The surface this nanobody covers is a largely polar helical face, plus the neighboring N-terminal strand, of the ribosome hibernation promoting factor from Burkholderiales. All structures and outcomes here are computed predictions, not measurements.

Target: MNLKISGHHLELTPSLREFVVNKLERVLRHFDQLIGAEVILSVDKTKEKTGRQIASITVYLKGKEIFVEKCDENMYAAIDKLIDMLDRKVMQYKDKVQDHGREALKHQQPPEAEPLQ

Starting binder: QVQLQESGGGLVQAGGSLRLSCAASGGTSSLFYMGWFRQAPGKEREFVAASYRFVSYTYYADSVRGRFTISRDNAKNTVYLEMNSLKPEDTAVYYCAAVARPGGTSDNEGNYDFWGQGTQVTVSS

Backbone model:
Amino acid sequence: MNLKISGHHLELTPSLREFVVNKLERVLRHFDQLIGAEVILSVDKTKEKTGRQIASITVYLKGKEIFVEKCDENMYAAIDKLIDMLDRKVMQYKDKVQDHGREALKHQQPPEAEPLQ
Amino acid sequence: QVQLQESGGGLVQAGGSLRLSCAASGGTSSLFYMGWFRQAPGKEREFVAASYRFVSYTYYADSVRGRFTISRDNAKNTVYLEMNSLKPEDTAVYYCAAVARPGGTSDNEGNYDFWGQGTQVTVSS
Repeated sequence: MNLKISGHHLELTPSLREFVVNKLERVLRHFDQLIGAEVILSVDKTKEKTGRQIASITVYLKGKEIFVEKCDENMYAAIDKLIDMLDRKVMQYKDKVQDHGREALKHQQPPEAEPLQ
Repeated sequence: QVQLQESGGGLVQAGGSLRLSCAASGGTSSLFYMGWFRQAPGKEREFVAASYRFVSYTYYADSVRGRFTISRDNAKNTVYLEMNSLKPEDTAVYYCAAVARPGGTSDNEGNYDFWGQGTQVTVSS
């Protein structure tokens, strides 16, 4: 799986980059439909302290994209929240793929969900 | 228990190339990343390169970036180090290493759980 990590208004240190890679390796190692991912880590000083550190990911699957964004006052905490939500979304996608036979019996509605921010 | 076996070391002239291999065996399904370190006589062991197993992410020491390429064959549980444009300064014992625990950075030798015996690379001028 190809991974791109970018920083906006912050220093993307090797430690921070490796932290993201480690978390993604653990979550994604059992999901073989992944084509790639793009992570953006950013700081927005116009927000309250608790929302200034922003982590987002776009995961590219065959025929679909999953987008997640989380924030916190600590970038490592924002990344942890991001990974937790990504794990849930990946599991939801796997459930849909495994339900392919059942889902073929009806029109699929867009599942949800929370608006991307 | 994970065991690492390096091969491919030897003597080569400056400007030449070598390919190192490191085969992992025994409980390898738990490995997160593998890397290469090297130690020249009288110097501390230093990081060379690392590769993650599933995420296509590689990291290189500045001294080898652009000349060395790390790659992997997950089916064989093997990592490779292609060393091009070799210099006398690259002369060292090269060690393969692997991590079974998440966390830390790939350039910190203290994070690595398993180590090979090393293979000698000698670059003559």

Numbering is sequential along each chain, with no antibody scheme. The target helix presents acidic Glu18 and Glu25, polar Asn22 and basic Arg26 and Arg29, beside a hydrophobic patch of Leu3, Val21 and Leu24. The binder's CDR2 covers the middle, flanked by CDR1 and CDR3. Every replacement is made in the binder, on the baseline, meaning the best design so far.

## Mutant 1

With Phe54→Tyr and Ser106→Arg, the binder is predicted to bind far less tightly than the starting baseline. Phe54 in CDR2 lies against target Glu25 and Arg29, while Ser106 in CDR3 hydrogen-bonds to target Glu18 through both backbone and side chain. Arginine might seem a natural partner for glutamate, but it may be too long for a spot that fits serine. The mutant has no reliable pose in which to check this.

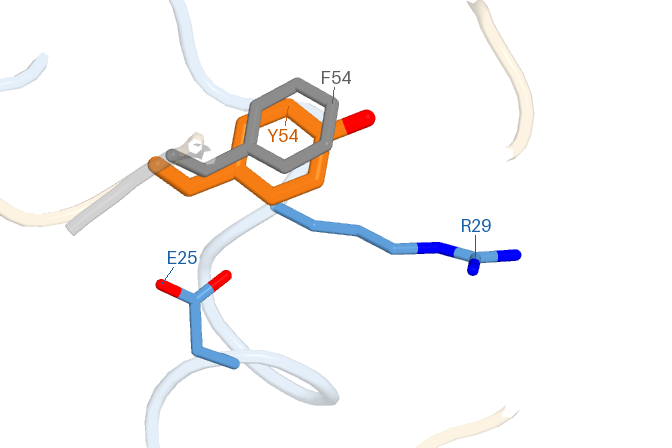
Phe54→Tyr beside target Glu25 and Arg29, with the old side chain gray, the new one orange and target residues blue. These views use one predicted model apiece and draw its polar contacts as dashes; the text counts only contacts that most of the models share.

## Mutant 2

Calculations indicate that Arg53→Lys with Ser106→Thr disfavors complex formation. Arg53 in CDR2 bonds to target Glu25 through its backbone and sits near the like charge of target Arg29. Lysine keeps that charge, and threonine keeps a hydroxyl but adds a methyl group. Shape may therefore matter as well as functional group, though the mutant's placement is uncertain.

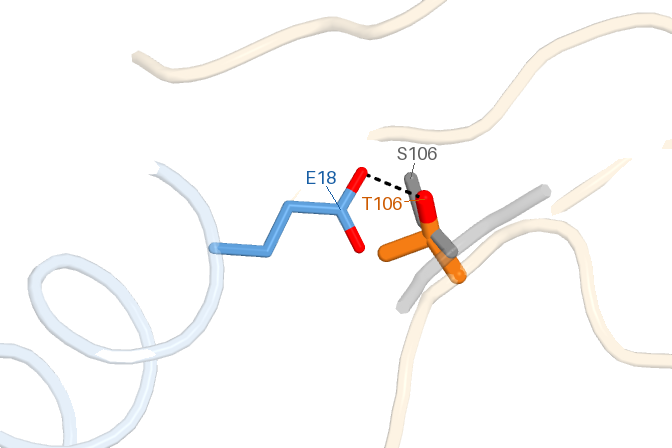
Ser106→Thr next to target Glu18.

## Mutant 3

The binder receives Tyr57→Lys and Ser106→Tyr, and a large predicted impairment follows. Tyr57 in CDR2 rests on target Arg17, Glu18 and Val21. No dependable pose emerges, but lysine plausibly covers that surface poorly, and a ring at 106 may crowd target Glu18.

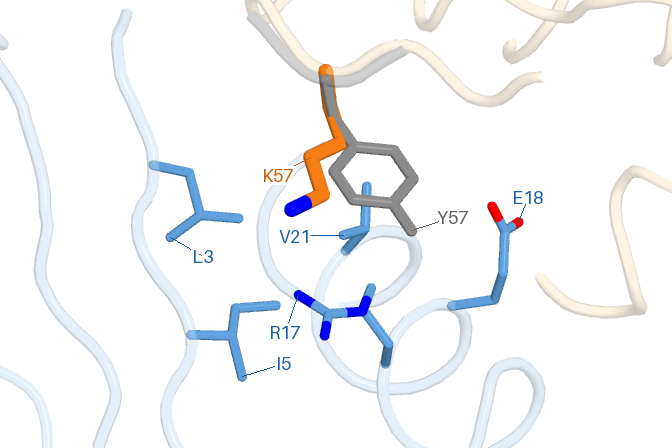
Tyr57→Lys, overlaid on the baseline pose, near target Arg17, Glu18 and Val21.

## Mutant 4

With Tyr52→His and Ser106→Ala, binding is expected to drop sharply. Tyr52 in CDR2 hydrogen-bonds to target Glu18 and Asn22 while leaning on target Val21 and Glu25. Histidine has less reach and alanine has no hydroxyl, so both could weaken bonding to that Glu18. This is inferred from the baseline, since the mutant cannot be placed reliably.

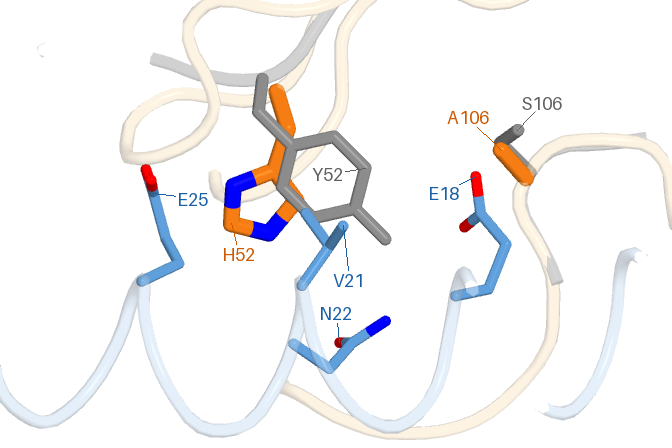
Tyr52→His and Ser106→Ala, overlaid on the baseline pose, with target Glu18, Val21, Asn22 and Glu25.

## Mutant 5

Phe54→Arg with Gly103→Arg leaves the predicted hold far tighter, and this becomes the baseline. Arg54 keeps the backbone hydrogen bonds to target Met1 and Glu25, adds a salt bridge to that glutamate and extends its packing to target Leu28, although it lies near positive target Arg29.

In CDR3, Arg103 gives up glycine's backbone bond to target Asn22 and finds no stable partner. Binder Pro102 now touches that asparagine, while binder Ser29 and Leu31 lose their backbone bonds to target Arg29. The salt bridge is a plausible source of the gain, but neither replacement is tested alone.

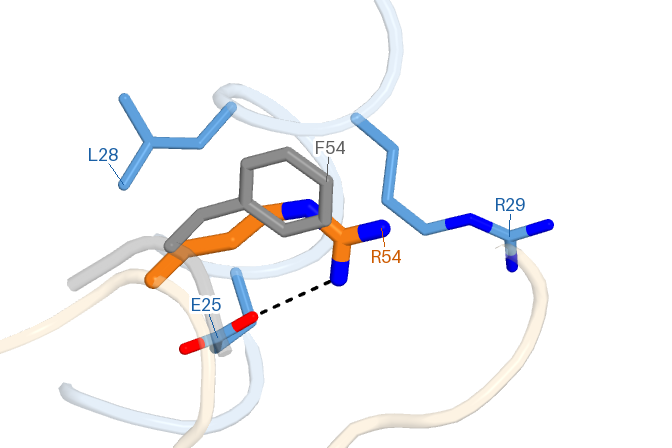
Phe54→Arg among target Glu25, Leu28 and Arg29.

## Mutant 6

The mutant carrying Arg54→Phe and Ser106→Gly is modelled as binding much less tightly than the new baseline. Phenylalanine cannot form the salt bridge to target Glu25, and glycine has no side chain to offer target Glu18. With both changed and no trustworthy pose, this reversion does not isolate Arg54's contribution.

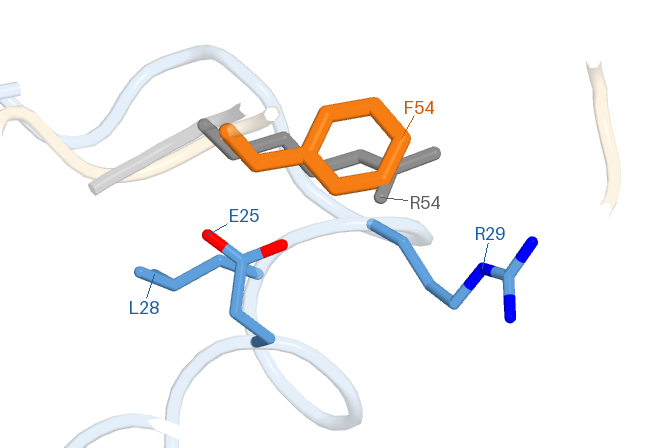
Arg54→Phe beside target Glu25, Leu28 and Arg29.

## Mutant 7

Phe32→Glu with Pro102→Asn is calculated to disfavor the complex. Phe32 in CDR1 lies across target Glu25, Arg26 and Arg29. Glutamate trades that packing for a salt bridge to target Arg29, but also approaches negative target Glu25. Asn102 hydrogen-bonds to target Asn22, where proline only made contact.

Elsewhere, binder Asp107 comes near target Glu18, and binder Thr105 leaves target Ser15. Lost packing and acid-to-acid repulsion probably outweigh the new polar bonds.

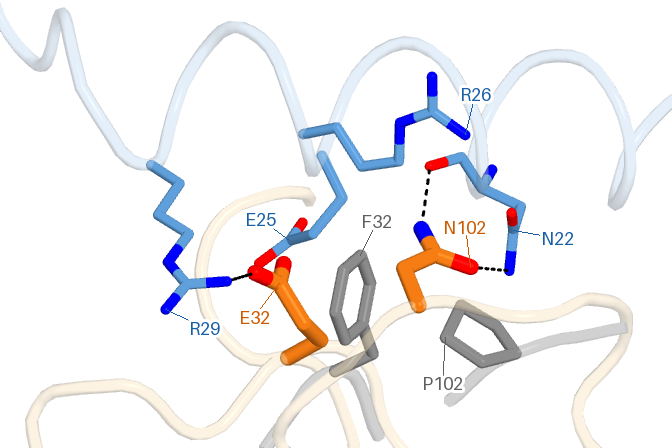
Phe32→Glu and Pro102→Asn with target Asn22, Glu25, Arg26 and Arg29.

## Mutant 8

The replacements are Tyr52→Gln and Ser56→Asn, and predicted binding suffers badly. Glutamine can hydrogen-bond but lacks the ring that Tyr52 sets against target Val21, Asn22 and Glu25. Ser56 in CDR2 pairs with target Met1 backbone to backbone, which asparagine could in principle preserve. That makes position 52 the likelier cause, though no clear pose confirms it.

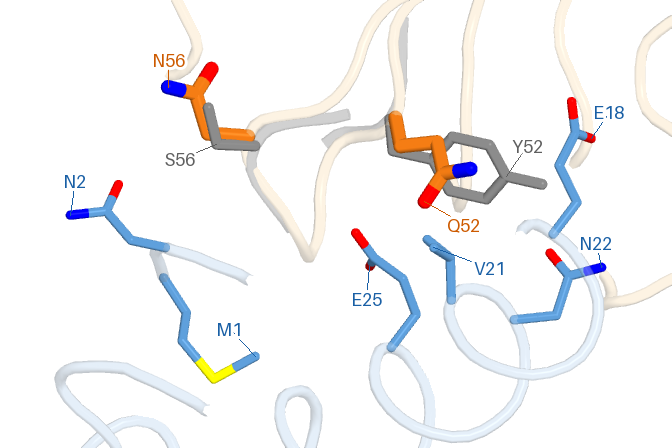
Tyr52→Gln and Ser56→Asn, overlaid on the baseline pose, near target Met1, Glu18, Val21, Asn22 and Glu25.

## Mutant 9

Once Arg53→Ile and Tyr59→Phe are in place, binding is expected to decrease. Ile53 only grazes target Glu25, losing the backbone bond, while Phe59 in CDR2 still rests on target Pro14. Binder Ser56 gains bonds to the backbone of target Met1 and Leu3, and target Glu18 switches its hydrogen bond from binder Tyr52 to Tyr57. With gains and losses mixed, the contacts do not clearly explain the decline.

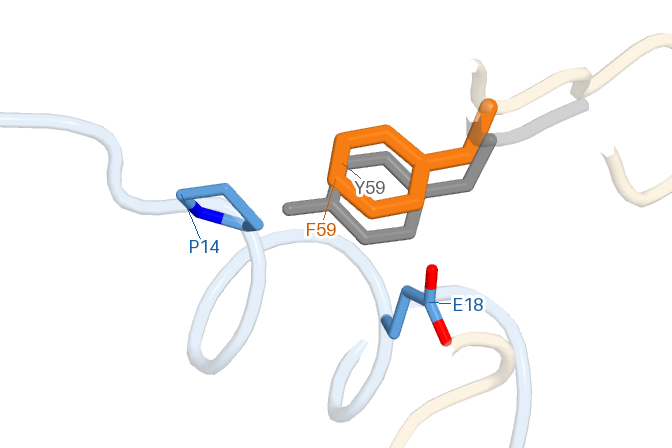
Tyr59→Phe near target Pro14 and Glu18.

## Mutant 10

Tyr52→His with Arg54→Thr leaves the modelled grip far looser. Both original residues touch target Glu25, and both replacements are shorter. Threonine cannot supply the salt bridge, and histidine may fail to span target Glu18 and Asn22, though the bound geometry is unresolved.

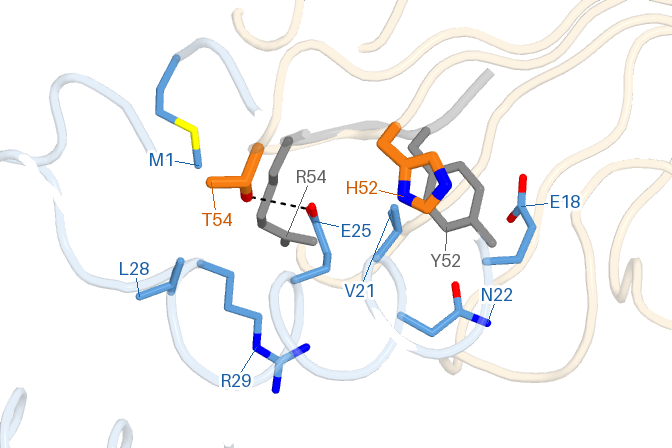
Arg54→Thr and Tyr52→His with target Glu18, Asn22, Glu25, Leu28 and Arg29.

## Mutant 11

With Arg53→Trp and Tyr57→Trp, the complex is predicted to be far weaker than the baseline's. Bulky indoles could disturb both the backbone bond from position 53 to target Glu25 and the fit of position 57 against target Arg17, Glu18 and Val21. Without a credible pose, crowding remains a guess.

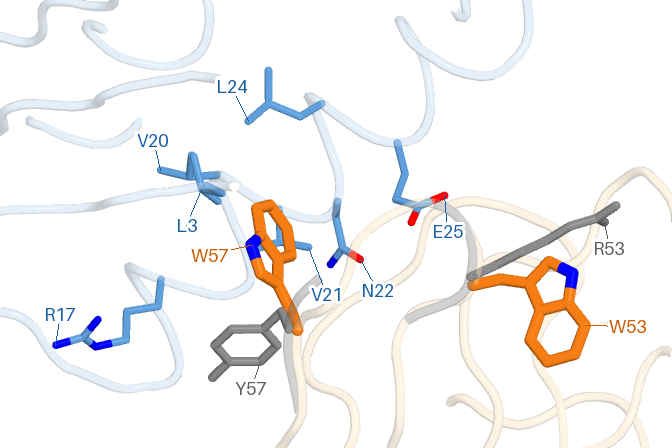
Tyr57→Trp and Arg53→Trp, overlaid on the baseline pose, around target Arg17, Val21 and Glu25.

## Mutant 12

Calculations show Ser56→Asp with Gly104→Arg strongly disfavoring binding. Asp56 retains the backbone bond to target Met1. Arg104 in CDR3 loses glycine's backbone bond to target Asn22 and lies against target Phe19 instead. The binder shifts, with its Pro102 and Thr105 coming off target Asn22 and Ser15, respectively. This suggests that the original seating has little room for a large side chain at 104.

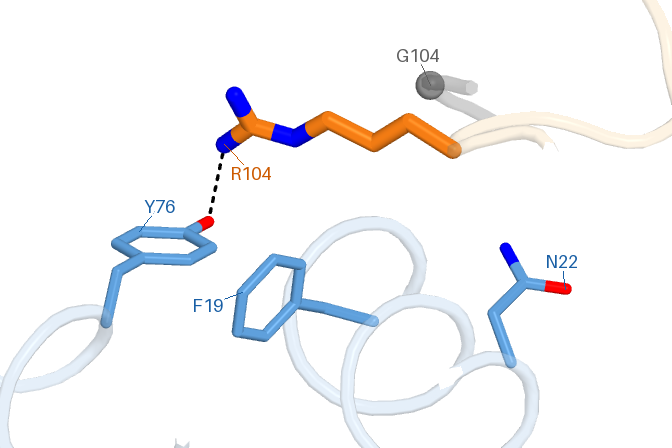
Gly104→Arg near target Phe19, Asn22 and Tyr76.

## Mutant 13

The binder takes on Ser29→Trp and Tyr59→Trp, and the computed result is a severe loss of binding. Its Ser29, in CDR1, hardly reaches target Arg29, while its Tyr59 sits on target Pro14 at the opposite end of the site. Either edge might lack room for tryptophan, but there is no convincing pose to tell which.

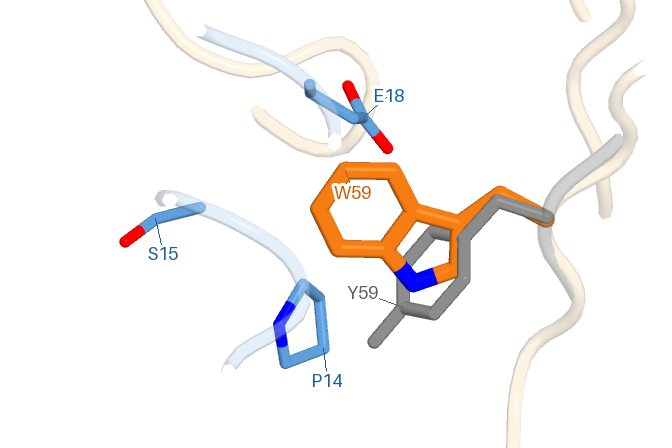
Tyr59→Trp, overlaid on the baseline pose, beside target Pro14, Ser15 and Glu18.

## Mutant 14

Given Phe32→Tyr and Tyr57→Trp, binding is expected to fall far below the baseline. The first adds a hydroxyl to the ring lying over target Glu25, Arg26 and Arg29, and the second enlarges the ring on target Val21. The pose is uncertain, but Trp57 also appears in mutant 11, which casts suspicion on it.

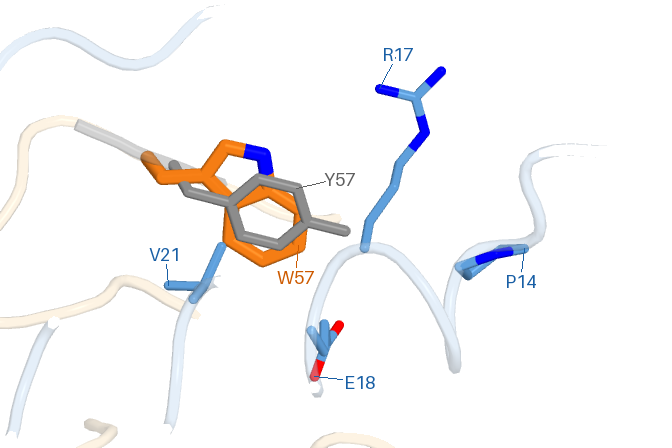
Tyr57→Trp, overlaid on the baseline pose, with target Pro14, Arg17, Glu18 and Val21.

## Mutant 15

Arg54→Asn with Thr105→Lys makes the predicted hold much looser. Asparagine is neutral and probably too short to reproduce arginine's contacts with target Glu25 and Leu28. Lysine puts a long, charged chain where compact Thr105 in CDR3 meets target Ser15. No firm pose is available to separate these effects.

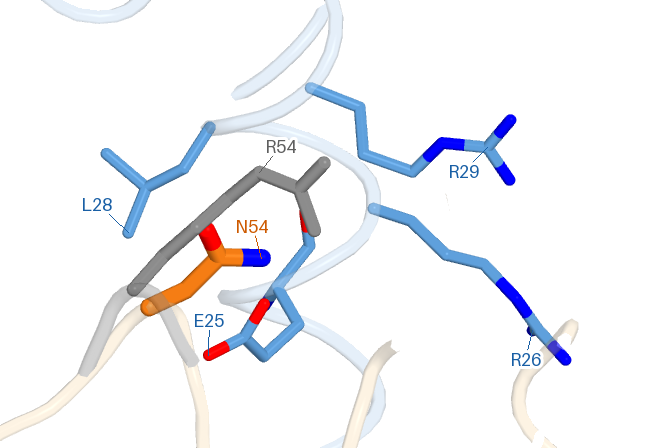
Arg54→Asn, overlaid on the baseline pose, near target Glu25, Arg26, Leu28 and Arg29.

## Mutant 16

The mutant with Arg54→Tyr and Ser106→Met is computed to bind far less tightly. Tyrosine removes the charge facing target Glu25, and methionine removes the hydroxyl facing target Glu18. Its placement is unreliable, but as in mutant 6, both glutamates presumably lose a side-chain partner.

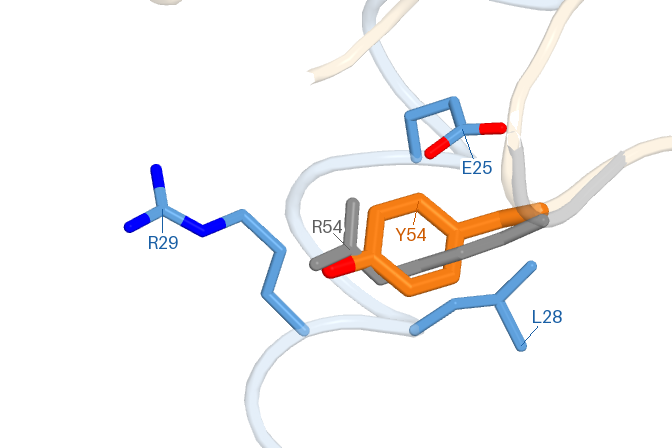
Arg54→Tyr beside target Glu25, Leu28 and Arg29.

## Mutant 17

Calculations indicate that Phe32→Tyr with Pro102→Leu strongly favors the complex, so both are kept. Tyr32 stays against target Glu25 and Arg29 and adds a hydrogen bond to the latter. It no longer covers target Arg26, but Leu102 now contacts that residue and bonds to it through the binder's backbone, while still touching target Asn22.

Binder Val55 gains contact with target Leu24 and binder Tyr57 bonds to target Glu18, although binder Tyr52 loses its packing on target Asn22. Unlike the pair in mutant 7, this one adds hydrogen bonds while retaining nonpolar surface, which may explain the difference. Neither replacement can take sole credit, but the result points further toward Trp57 as the problem in mutant 14.

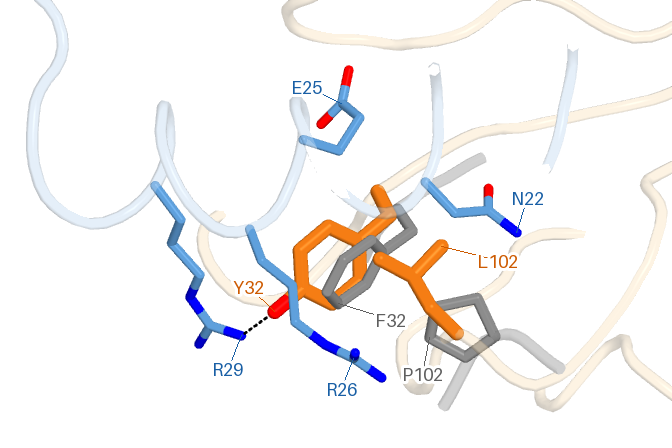
Phe32→Tyr and Pro102→Leu with target Asn22, Glu25, Arg26 and Arg29.

## What the target wants

The best design overall is mutant 17, which carries Phe32→Tyr, Phe54→Arg, Pro102→Leu and Gly103→Arg and is predicted to bind far better than the start.

Its sequence: QVQLQESGGGLVQAGGSLRLSCAASGGTSSLYYMGWFRQAPGKEREFVAASYRRVSYTYYADSVRGRFTISRDNAKNTVYLEMNSLKPEDTAVYYCAAVARLRGTSDNEGNYDFWGQGTQVTVSS

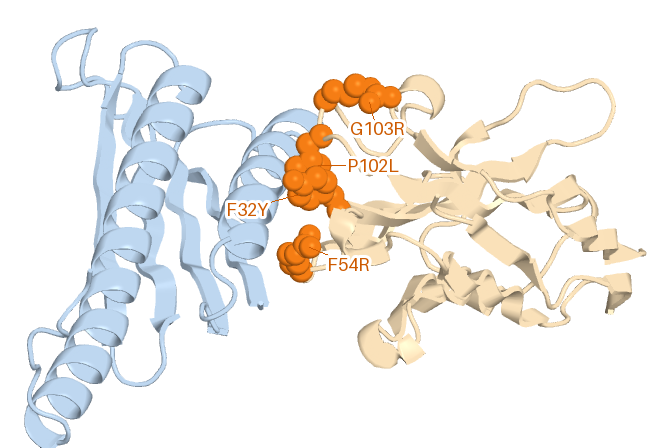
The whole final complex, with the target pale blue, the binder pale orange and side chains that differ from the start as orange spheres.

The predictions favor an interface carried by CDR2. Binder Arg54 supplies a long, positive side chain for target Glu25, binder Val55 covers the hydrophobic patch, and the backbones at 54 and 56 pair with target Met1. Tyrosines at 52 and 57 combine packing on target Val21 with hydrogen bonds to target Glu18, and a ring at 59 covers target Pro14.

Around that core, they favor binder Tyr32 and Leu102 against the target's arginines, and small CDR3 residues along the helix: Gly104, Thr105 and Ser106, whose hydroxyl engages target Glu18. Binder Arg103 has no evident contact role.

They disfavor mutants that replace binder Ser106 or Tyr52, remove the charge at 54, enlarge 104 or 105, put an acid at 32, or introduce tryptophan into CDR2. Because every mutant pairs two replacements, these preferences are best supported where several different pairings agree, as at positions 52, 54 and 106.